Fitting a minibinder to an Asgard pantetheine-phosphate adenylyltransferase

A protein surface that mixes oily side chains, charged groups and backbone amides poses a chemical problem: a partner must cover the nonpolar parts while compensating any polar group it strips of water. Here that surface belongs to pantetheine-phosphate adenylyltransferase from the Asgard group, and the partner is a 67-residue minibinder.

Target sequence: MPWLEEVLLGGTFDHLHDGHRALLESAISFGKFVRVGVTTDAFARRMRKTDKYISLLQPLEERKASVRKFLESRGCTNYEILVINDRYGPALNSESTEGIVVTEETYPTAVEINKLRAIKGLDQLLILVIPFVYDEQGLIISSRRIRKQLYSQLKKDGKNDANKSLLTFNAF

Starting binder: MDFDAFREDLRAARRAKNAARRLKRTGSPEDREEYKRAYEEYLERMDEGGSGVTFQEDEDDEELLRQ

The predicted pose of the binder on its target:
Amino acid sequence: MPWLEEVLLGGTFDHLHDGHRALLESAISFGKFVRVGVTTDAFARRMRKTDKYISLLQPLEERKASVRKFLESRGCTNYEILVINDRYGPALNSESTEGIVVTEETYPTAVEINKLRAIKGLDQLLILVIPFVYDEQGLIISSRRIRKQLYSQLKKDGKNDANKSLLTFNAF
Amino acid sequence: MDFDAFREDLRAARRAKNAARRLKRTGSPEDREEYKRAYEEYLERMDEGGSGVTFQEDEDDEELLRQ
Repeated sequence: MPWLEEVLLGGTFDHLHDGHRALLESAISFGKFVRVGVTTDAFARRMRKTDKYISLLQPLEERKASVRKFLESRGCTNYEILVINDRYGPALNSESTEGIVVTEETYPTAVEINKLRAIKGLDQLLILVIPFVYDEQGLIISSRRIRKQLYSQLKKDGKNDANKSLLTFNAF
Repeated sequence: MDFDAFREDLRAARRAKNAARRLKRTGSPEDREEYKRAYEEYLERMDEGGSGVTFQEDEDDEELLRQ
């Protein structure tokens, strides 16, 4: 039973996890139309300059495909996925957007967006703040932790002589 | 997630936000009264531990209510 004409959310959506699914599910539940901004590889890397595991960032097209697959698996057909190269995306200028979905971490960005919209004479967005999702260890689920786990697996495999031979012959 | 409580908080916030925008455009006594009612309902839900739907109040909105 959607209530808002259009709901926007943005993110990198790298290694899609239950935290991402909670945000997308909320957008589906409250928006008649769902607009999802997915960051470019360049922007995602720029925001993560000190991230040791950034080489494991999924390419943009994989991240978009993961979002599309989830939305369609939930029966959502009224959506648009766009590529964004900043933290605002279309939020600063969209007149069709009625709400924005964020976490406590990204809530300050939504506040900033509404201040900038007010300067332009645009209506403010309703801000839907979604609780963090925690893993089995009680930690906030994050793509960085997923990349770290993958990195550790690859490093472990790289030290194995059999895996070194296999890596020489594997296609990327 | 309990969407029923969230949905009611969303309705109240939306009503208040739309009423504020209308009041700023018209300045009419009717729109001022509607904004007052909508804003009071929104504040009541926030005081009762609302689910996390917000909109930004600005100083102009509070000024309008004081009049």

Every structure here, and every gain, loss or tie, is estimated by computation rather than measured. Each round makes swaps in the parent, the best binder so far. The first parent is the starting design, which cannot be placed reliably on the target.

Problem 1. What do A13W and R14Y, both in the binder's first helix, achieve?

Solution. The design ranks lower and is dropped. Even with these aromatic side chains its placement stays uncertain, so contacts cannot explain the loss.

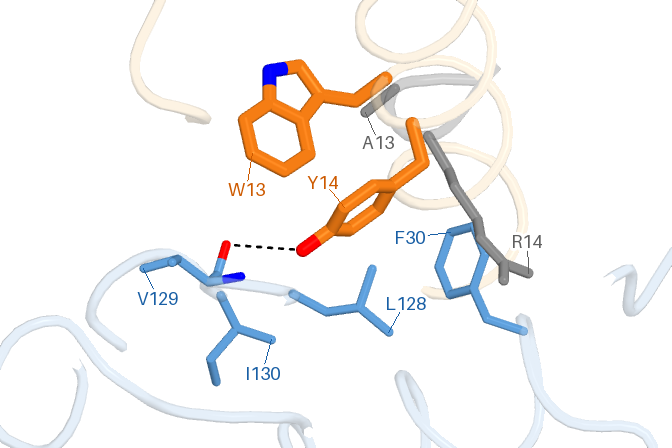
A13W and R14Y near target Phe30, Leu128, Val129 and Ile130, with the old binder overlaid on the new pose (old side chains gray, new orange, target residues blue). In every panel, a dashed line is a polar contact in that particular model; some don't hold up in repeat predictions, and the text doesn't count them.

Problem 2. How do tyrosines elsewhere in that helix, F6Y and R21Y, fare?

Solution. They are expected to reduce affinity. Again there is no dependable pose to interpret, and the starting design remains the parent.

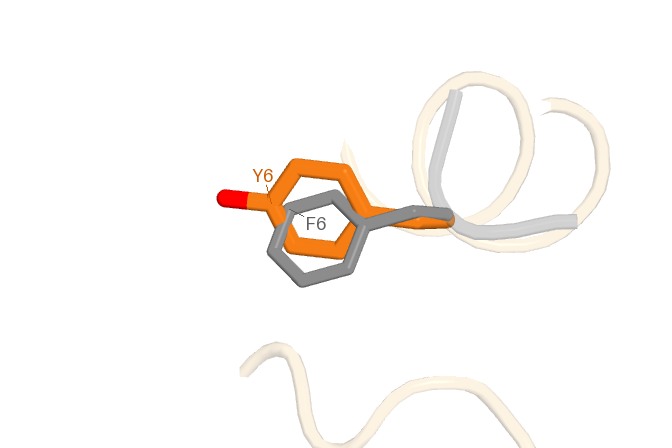
F6Y, with the old binder overlaid on the new pose and no target residue close enough to draw.

Problem 3. What follows from T54I and D58T in the loop after the binder's helices?

Solution. The pair ranks higher and is carried forward. A pose now emerges in which binder Ile54 rests against target Ile127, their backbones hydrogen bonded, while binder Thr58 has no lasting contact. Isoleucine plausibly suits this target strand because it is nonpolar and favors an extended backbone, but neither swap is tested alone.

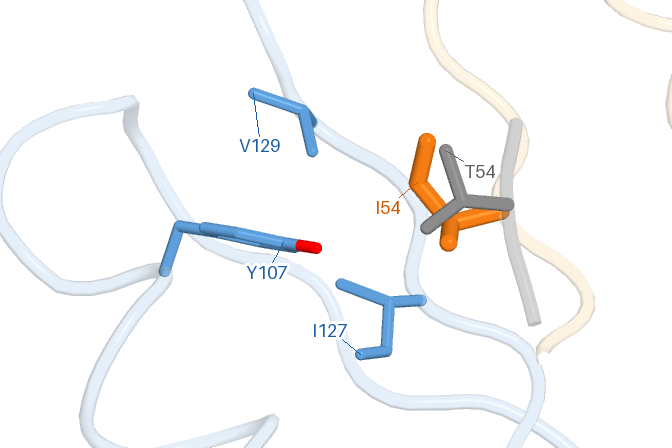
T54I with target Tyr107, Ile127 and Val129.

Problem 4. R14K alters the first helix and E40A the second. What is the effect?

Solution. Predicted affinity improves, and both are kept. Binder Arg14 touches target Trp3, Leu4 and Leu126 and forms a salt bridge with Glu98. Lys14 retains the Leu4 contact and the bridge, and its amine hydrogen bonds to the target's Trp3 backbone. Binder position 40 has no steady partner either way, though alanine may help by stabilizing the helix.

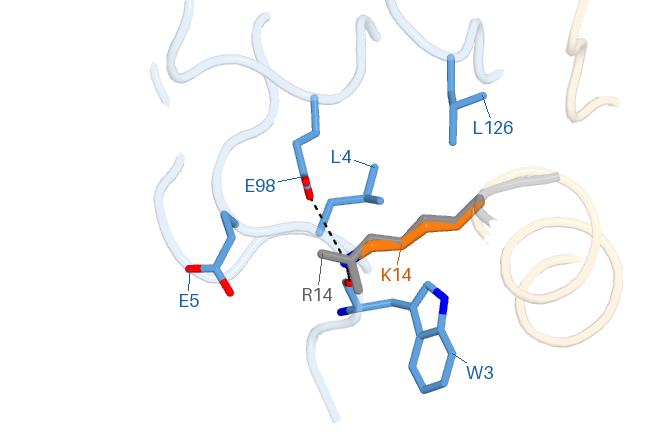
R14K among target Trp3, Leu4, Glu98 and Leu126.

Problem 5. What happens with F3T and R7W in the first helix, plus V53F in the loop?

Solution. The design ranks far lower and is discarded. In the parent, Phe3 lies against target Ser29 and Phe30, Arg7 also meets Phe30, and Val53 grazes target Ile127. The variant has no reliable pose, so the damage cannot be traced to one swap.

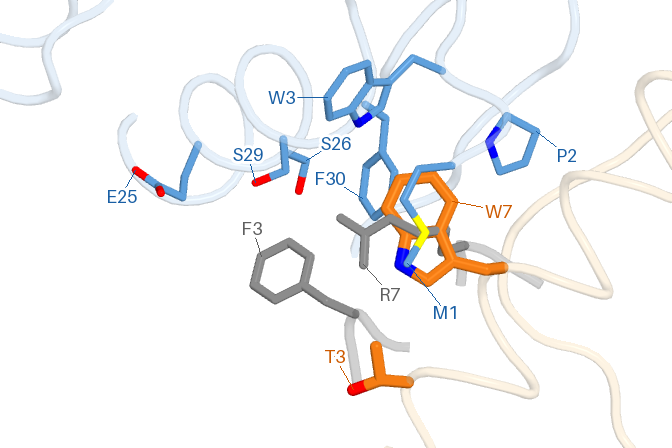
R7W and F3T near target Trp3, Ser26, Ser29 and Phe30.

Problem 6. How does the lone loop swap E57P compare with the parent?

Solution. It ranks far higher and becomes the parent. Neither Glu57 nor Pro57 steadily touches the target, but neighboring contacts shift: binder Thr58 now meets target Gln124, which loses its contact with binder Phe55 and its hydrogen bond with the binder's Gln56 backbone. Proline restricts backbone rotation, so it may hold the loop in a favorable shape.

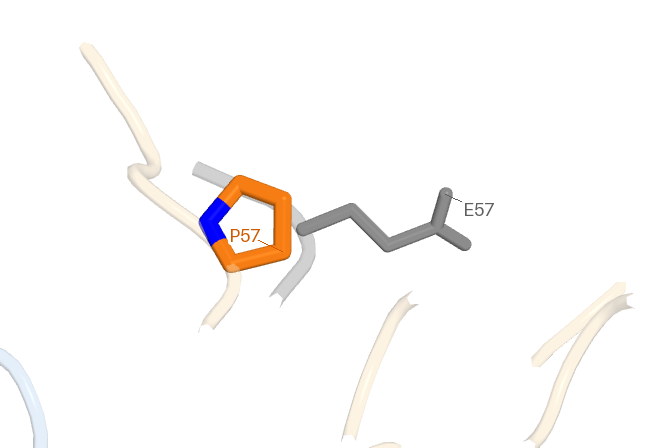
E57P, with no target residue near enough to draw.

Problem 7. What comes of pairing F6V in the first helix with G52L in the loop?

Solution. Expected affinity falls sharply, so the parent stays. Binder Phe6 spans target Phe30, Leu128 and Ile130, whereas the smaller valine reaches only Phe30. Binder Leu52 keeps glycine's backbone hydrogen bond to target Val129 and adds packing against Val129 and Pro131. Lost aromatic coverage, lost glycine flexibility or both could be responsible.

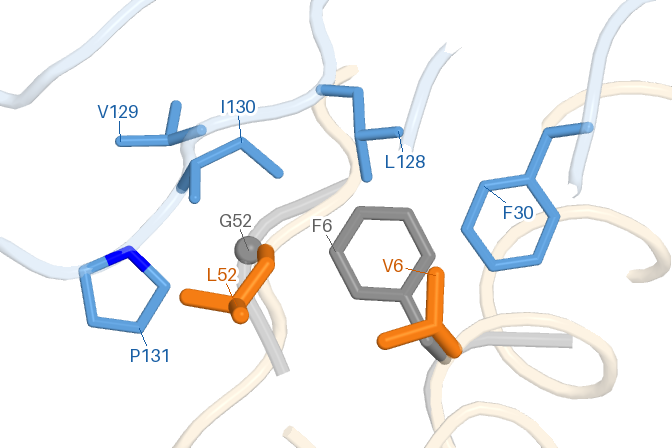
G52L and F6V with target Phe30 and Leu128 through Pro131.

Problem 8. Where does K17R in the first helix, with S51N and T58D in the loop, leave the design?

Solution. It ranks far lower and is set aside. Binder Arg17 gains a salt bridge to target Glu98 but loses lysine's hydrogen bond to the target's Gln124 backbone. Binder position 51 still only brushes target Val129. Asp58, like threonine, sits against target Ala118 and Gln124, where a charge may be costly to shield from water. The contacts alone do not explain so large a drop.

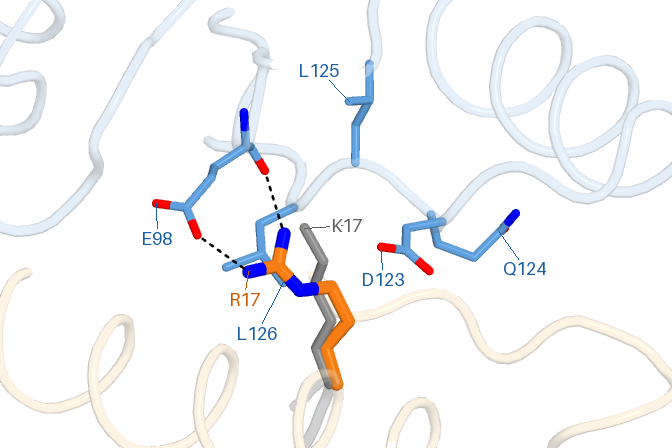
K17R beside target Glu98, Gln124 and Leu126.

Problem 9. What do the loop swaps S51F, G52E and F55N do together?

Solution. They are expected to reduce affinity greatly and are not kept. Binder positions 51 and 52 still meet target Val129, position 55 still meets target Leu126, and new contacts even appear elsewhere, leaving the cause unclear. Perhaps the loop needs glycine, or polar asparagine covers a leucine less well than phenylalanine does.

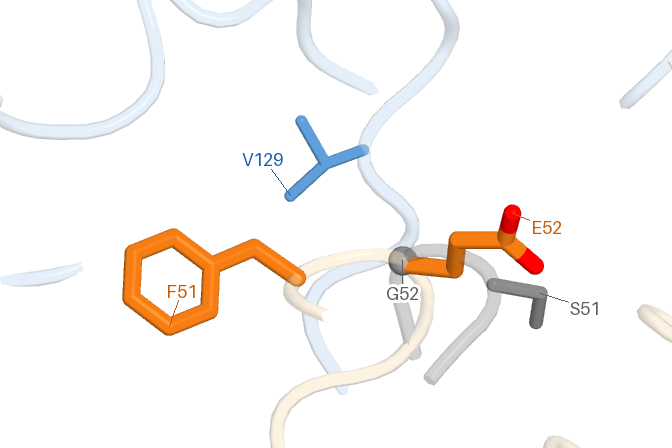
G52E and S51F beside target Val129.

Problem 10. How do the adjacent first-helix swaps L23A and K24R turn out?

Solution. The design ranks higher, and both join the parent. Binder Arg24 forms a salt bridge with target Asp123, where lysine has no stable contact, and binder position 23 stays out of the interface. Arginine's longer reach is a likely reason, though a contribution from Ala23 cannot be excluded.

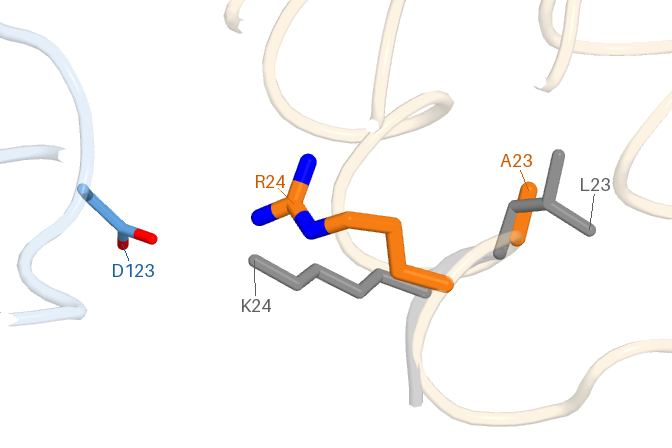
K24R and L23A with target Asp123.

Problem 11. What if K14R restores arginine while E34A changes the second helix?

Solution. The ranking is about level, and the parent stands. Binder Arg14 keeps the bridge to target Glu98 but trades the Trp3 backbone hydrogen bond for contact with target Leu126, which binder Ala13 stops touching. Binder position 34 has no steady contact in either form.

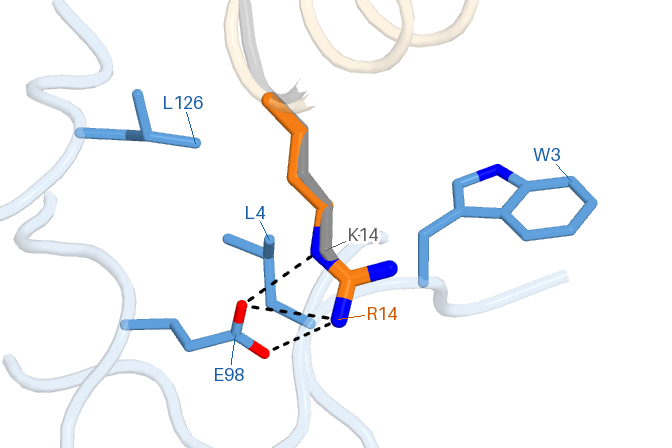
K14R with target Trp3, Leu4, Glu98 and Leu126.

Problem 12. What does K14R do by itself?

Solution. Predicted affinity is essentially unchanged, so lysine stays. The same trade occurs, with Arg14 also leaning on target Trp3. The two cations appear interchangeable in this parent, which cautions against crediting lysine alone for round 4.

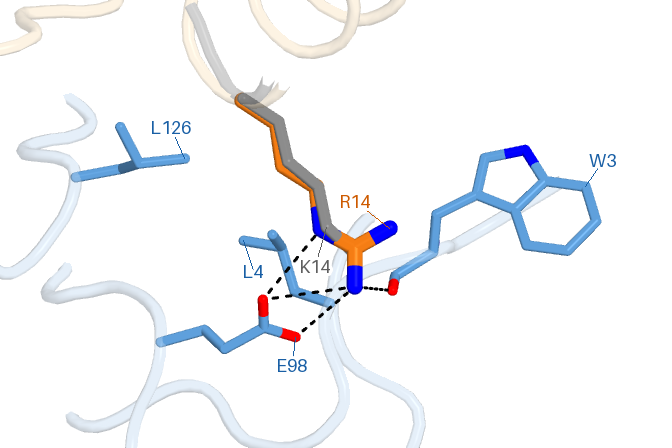
The single swap K14R amid target Trp3, Leu4, Glu98 and Leu126.

Problem 13. How does the binder respond to F3P, early in the first helix, and T58S in the loop?

Solution. It ranks about the same, and neither is adopted. Pro3 gives up target Ser29 and Phe30, and Ser58 keeps target Gln124 but loses Ala118. Binder Val53 picks up target Leu128 as binder Met1 leaves target Ile130. The lost contacts seem either dispensable or offset.

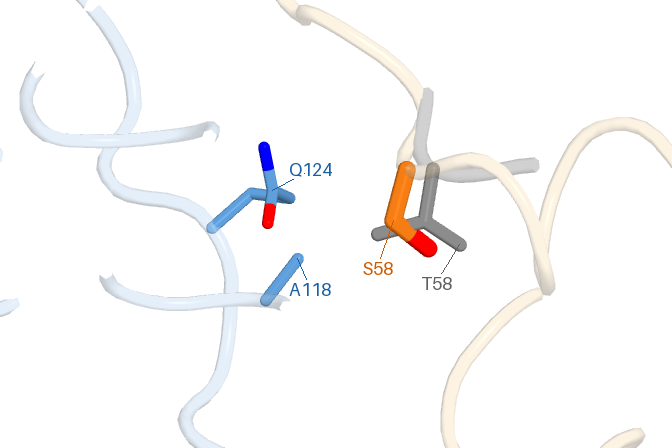
T58S beside target Ala118 and Gln124.

Problem 14. R11I and K14L replace first-helix charges with nonpolar groups. What results?

Solution. The result is roughly a tie, leaving the parent in place. Binder Ile11 touches target Trp3 as arginine does. Leu14 loses the bonds to target Trp3 and Glu98 but settles against target Leu4 and Leu126, suggesting that nonpolar packing can substitute for polar bonding here.

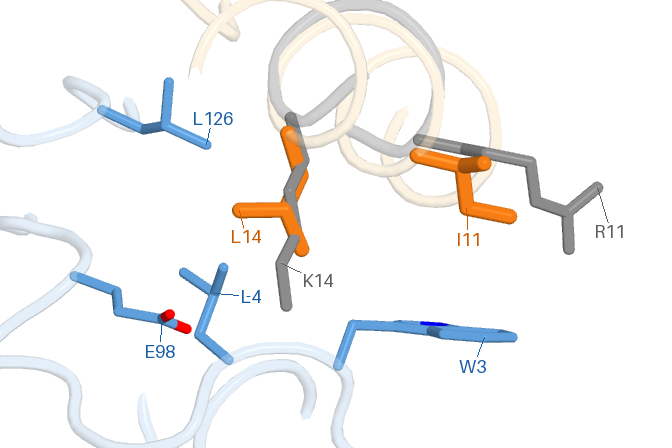
K14L and R11I with target Trp3, Leu4, Glu98 and Leu126.

Problem 15. What is the effect of M1I at the binder's tip, R24P in the first helix and Q56R in the loop?

Solution. A large loss of affinity is predicted, and the swaps are rejected. Ile1 still touches target Ile130, but Pro24 forfeits the bridge to target Asp123 and may distort the helix. Binder Gln56 packs against and hydrogen bonds with target Val111 and Asn114, whereas Arg56 has only a backbone hydrogen bond to target Gln124. Binder Thr58 also loses its contacts, so the harm may be shared between helix and loop.

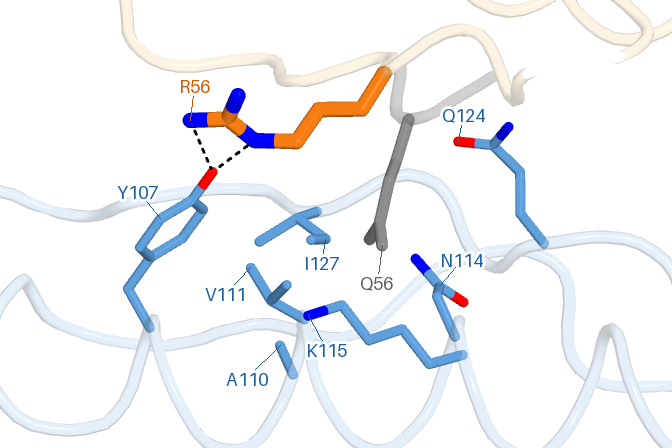
Q56R near target Val111, Asn114, Lys115 and Gln124.

Problem 16. How do R11I and G52L behave when combined?

Solution. They rank lower and are dropped. Binder Ile11 keeps target Trp3, and Leu52 again adds packing to its backbone bond with target Val129. Elsewhere, binder Ala13 loses target Leu126 and binder Arg24 loses target Asp123. Since R11I is tolerated in round 14, suspicion falls on replacing the glycine, which may shift how the binder sits.

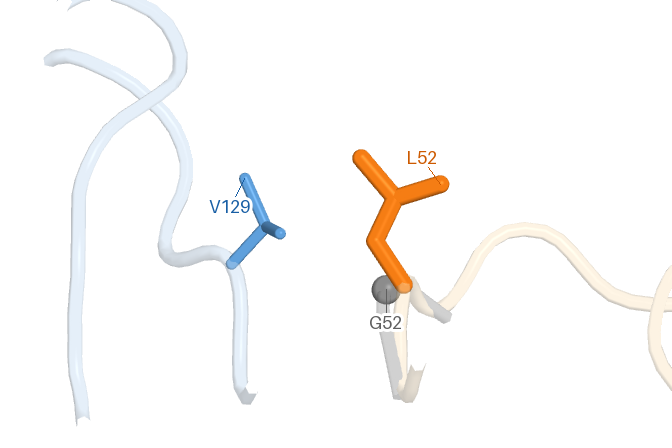
G52L next to target Val129.

Problem 17. What happens when L10A and R11A put alanines in the first helix?

Solution. The pair is expected to reduce affinity, and the parent is retained. Binder Leu10 contacts target Trp3, Leu4 and Phe30, while Ala10 reaches only Trp3. Binder position 11 keeps its Trp3 contact, so poorer filling of the nonpolar patch by position 10 is the likelier cause.

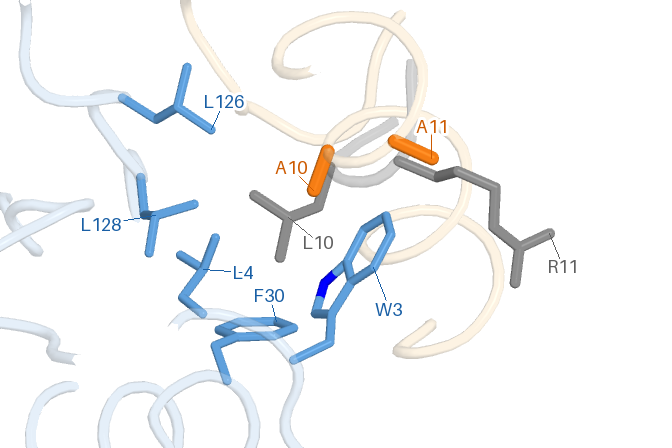
L10A and R11A with target Trp3, Leu4, Phe30, Leu126 and Leu128.

Problem 18. How do R7V and K17N in the first helix fare with E41A in the second?

Solution. Together they are expected to enhance affinity, and all are kept. Binder position 7 moves from target Trp3 and Phe30 to target Met1 and Pro2, which also gain contacts with binder Phe3 and Leu10, respectively. Asn17 preserves lysine's hydrogen bond to the target's Gln124 backbone and its contact with Leu126. Some packing is lost elsewhere, but a better fit to the target's N-terminus may outweigh it. No single swap can be credited.

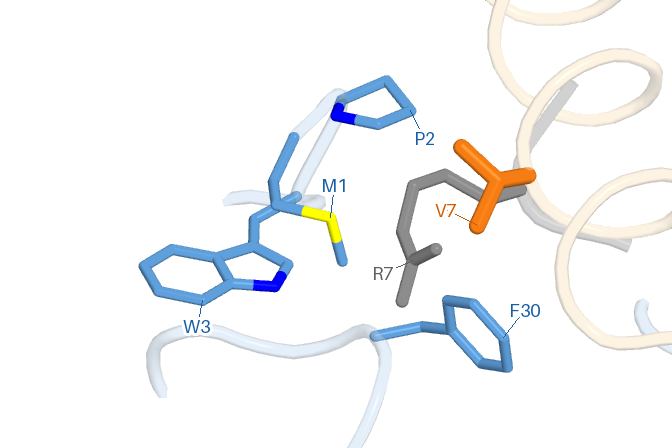
R7V with target Met1, Pro2, Trp3 and Phe30.

Problem 19. What do F3M in the first helix and I54V in the loop bring?

Solution. The ranking hardly moves, so the parent holds. Binder Met3 keeps target Phe30 but not target Met1. Val54 preserves both the packing against target Tyr107 and the backbone bond to target Ile127, suggesting that either branched side chain serves.

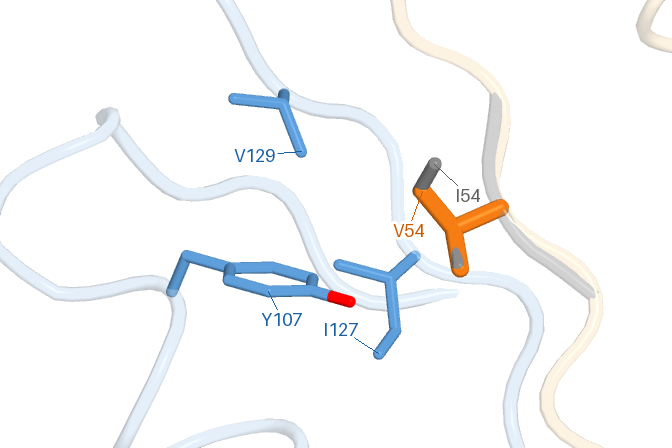
I54V with target Tyr107, Ile127 and Val129.

The best design overall comes from round 18 and ranks far higher than the start, with a confidently predicted interface. It carries R7V, R14K, K17N, L23A, K24R, E40A, E41A, T54I, E57P and D58T.

Final binder: MDFDAFVEDLRAAKRANNAARRARRTGSPEDREEYKRAYAAYLERMDEGGSGVIFQPTEDDEELLRQ

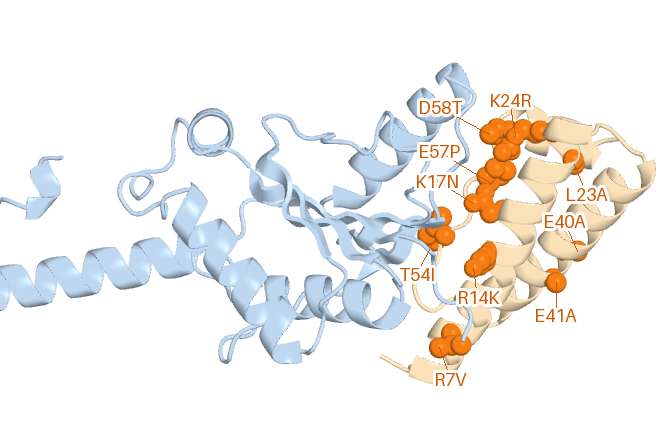
The final complex, target pale blue and binder pale orange, with side chains that differ from the start as orange spheres.

The predictions favor a binder that engages this target with both a helix and a loop. On the helix, bulky nonpolar Phe6 and Leu10 cover the patch around target Phe30, while Val7 meets the target's N-terminus. Binder position 14 accepts lysine, arginine or, alongside R11I, leucine, and position 3 is also tolerant. Asparagine or lysine at binder position 17 bonds to the target's Gln124 backbone, and binder Arg21 and Arg24 pair with target Asp123.

In the loop, the predictions favor Gly52 and a branched nonpolar residue at 54, backbone bonded to target Val129 and Ile127. Binder Phe55 covers target Leu126, Gln56 bonds to target Val111 and Asn114, Pro57 probably sets the shape, and a small neutral side chain suits position 58. The changes to avoid, though each is seen only in combination, are shrinking binder positions 6 or 10, replacing Gly52 or Gln56, and placing arginine at 17, proline at 24 or aspartate at 58.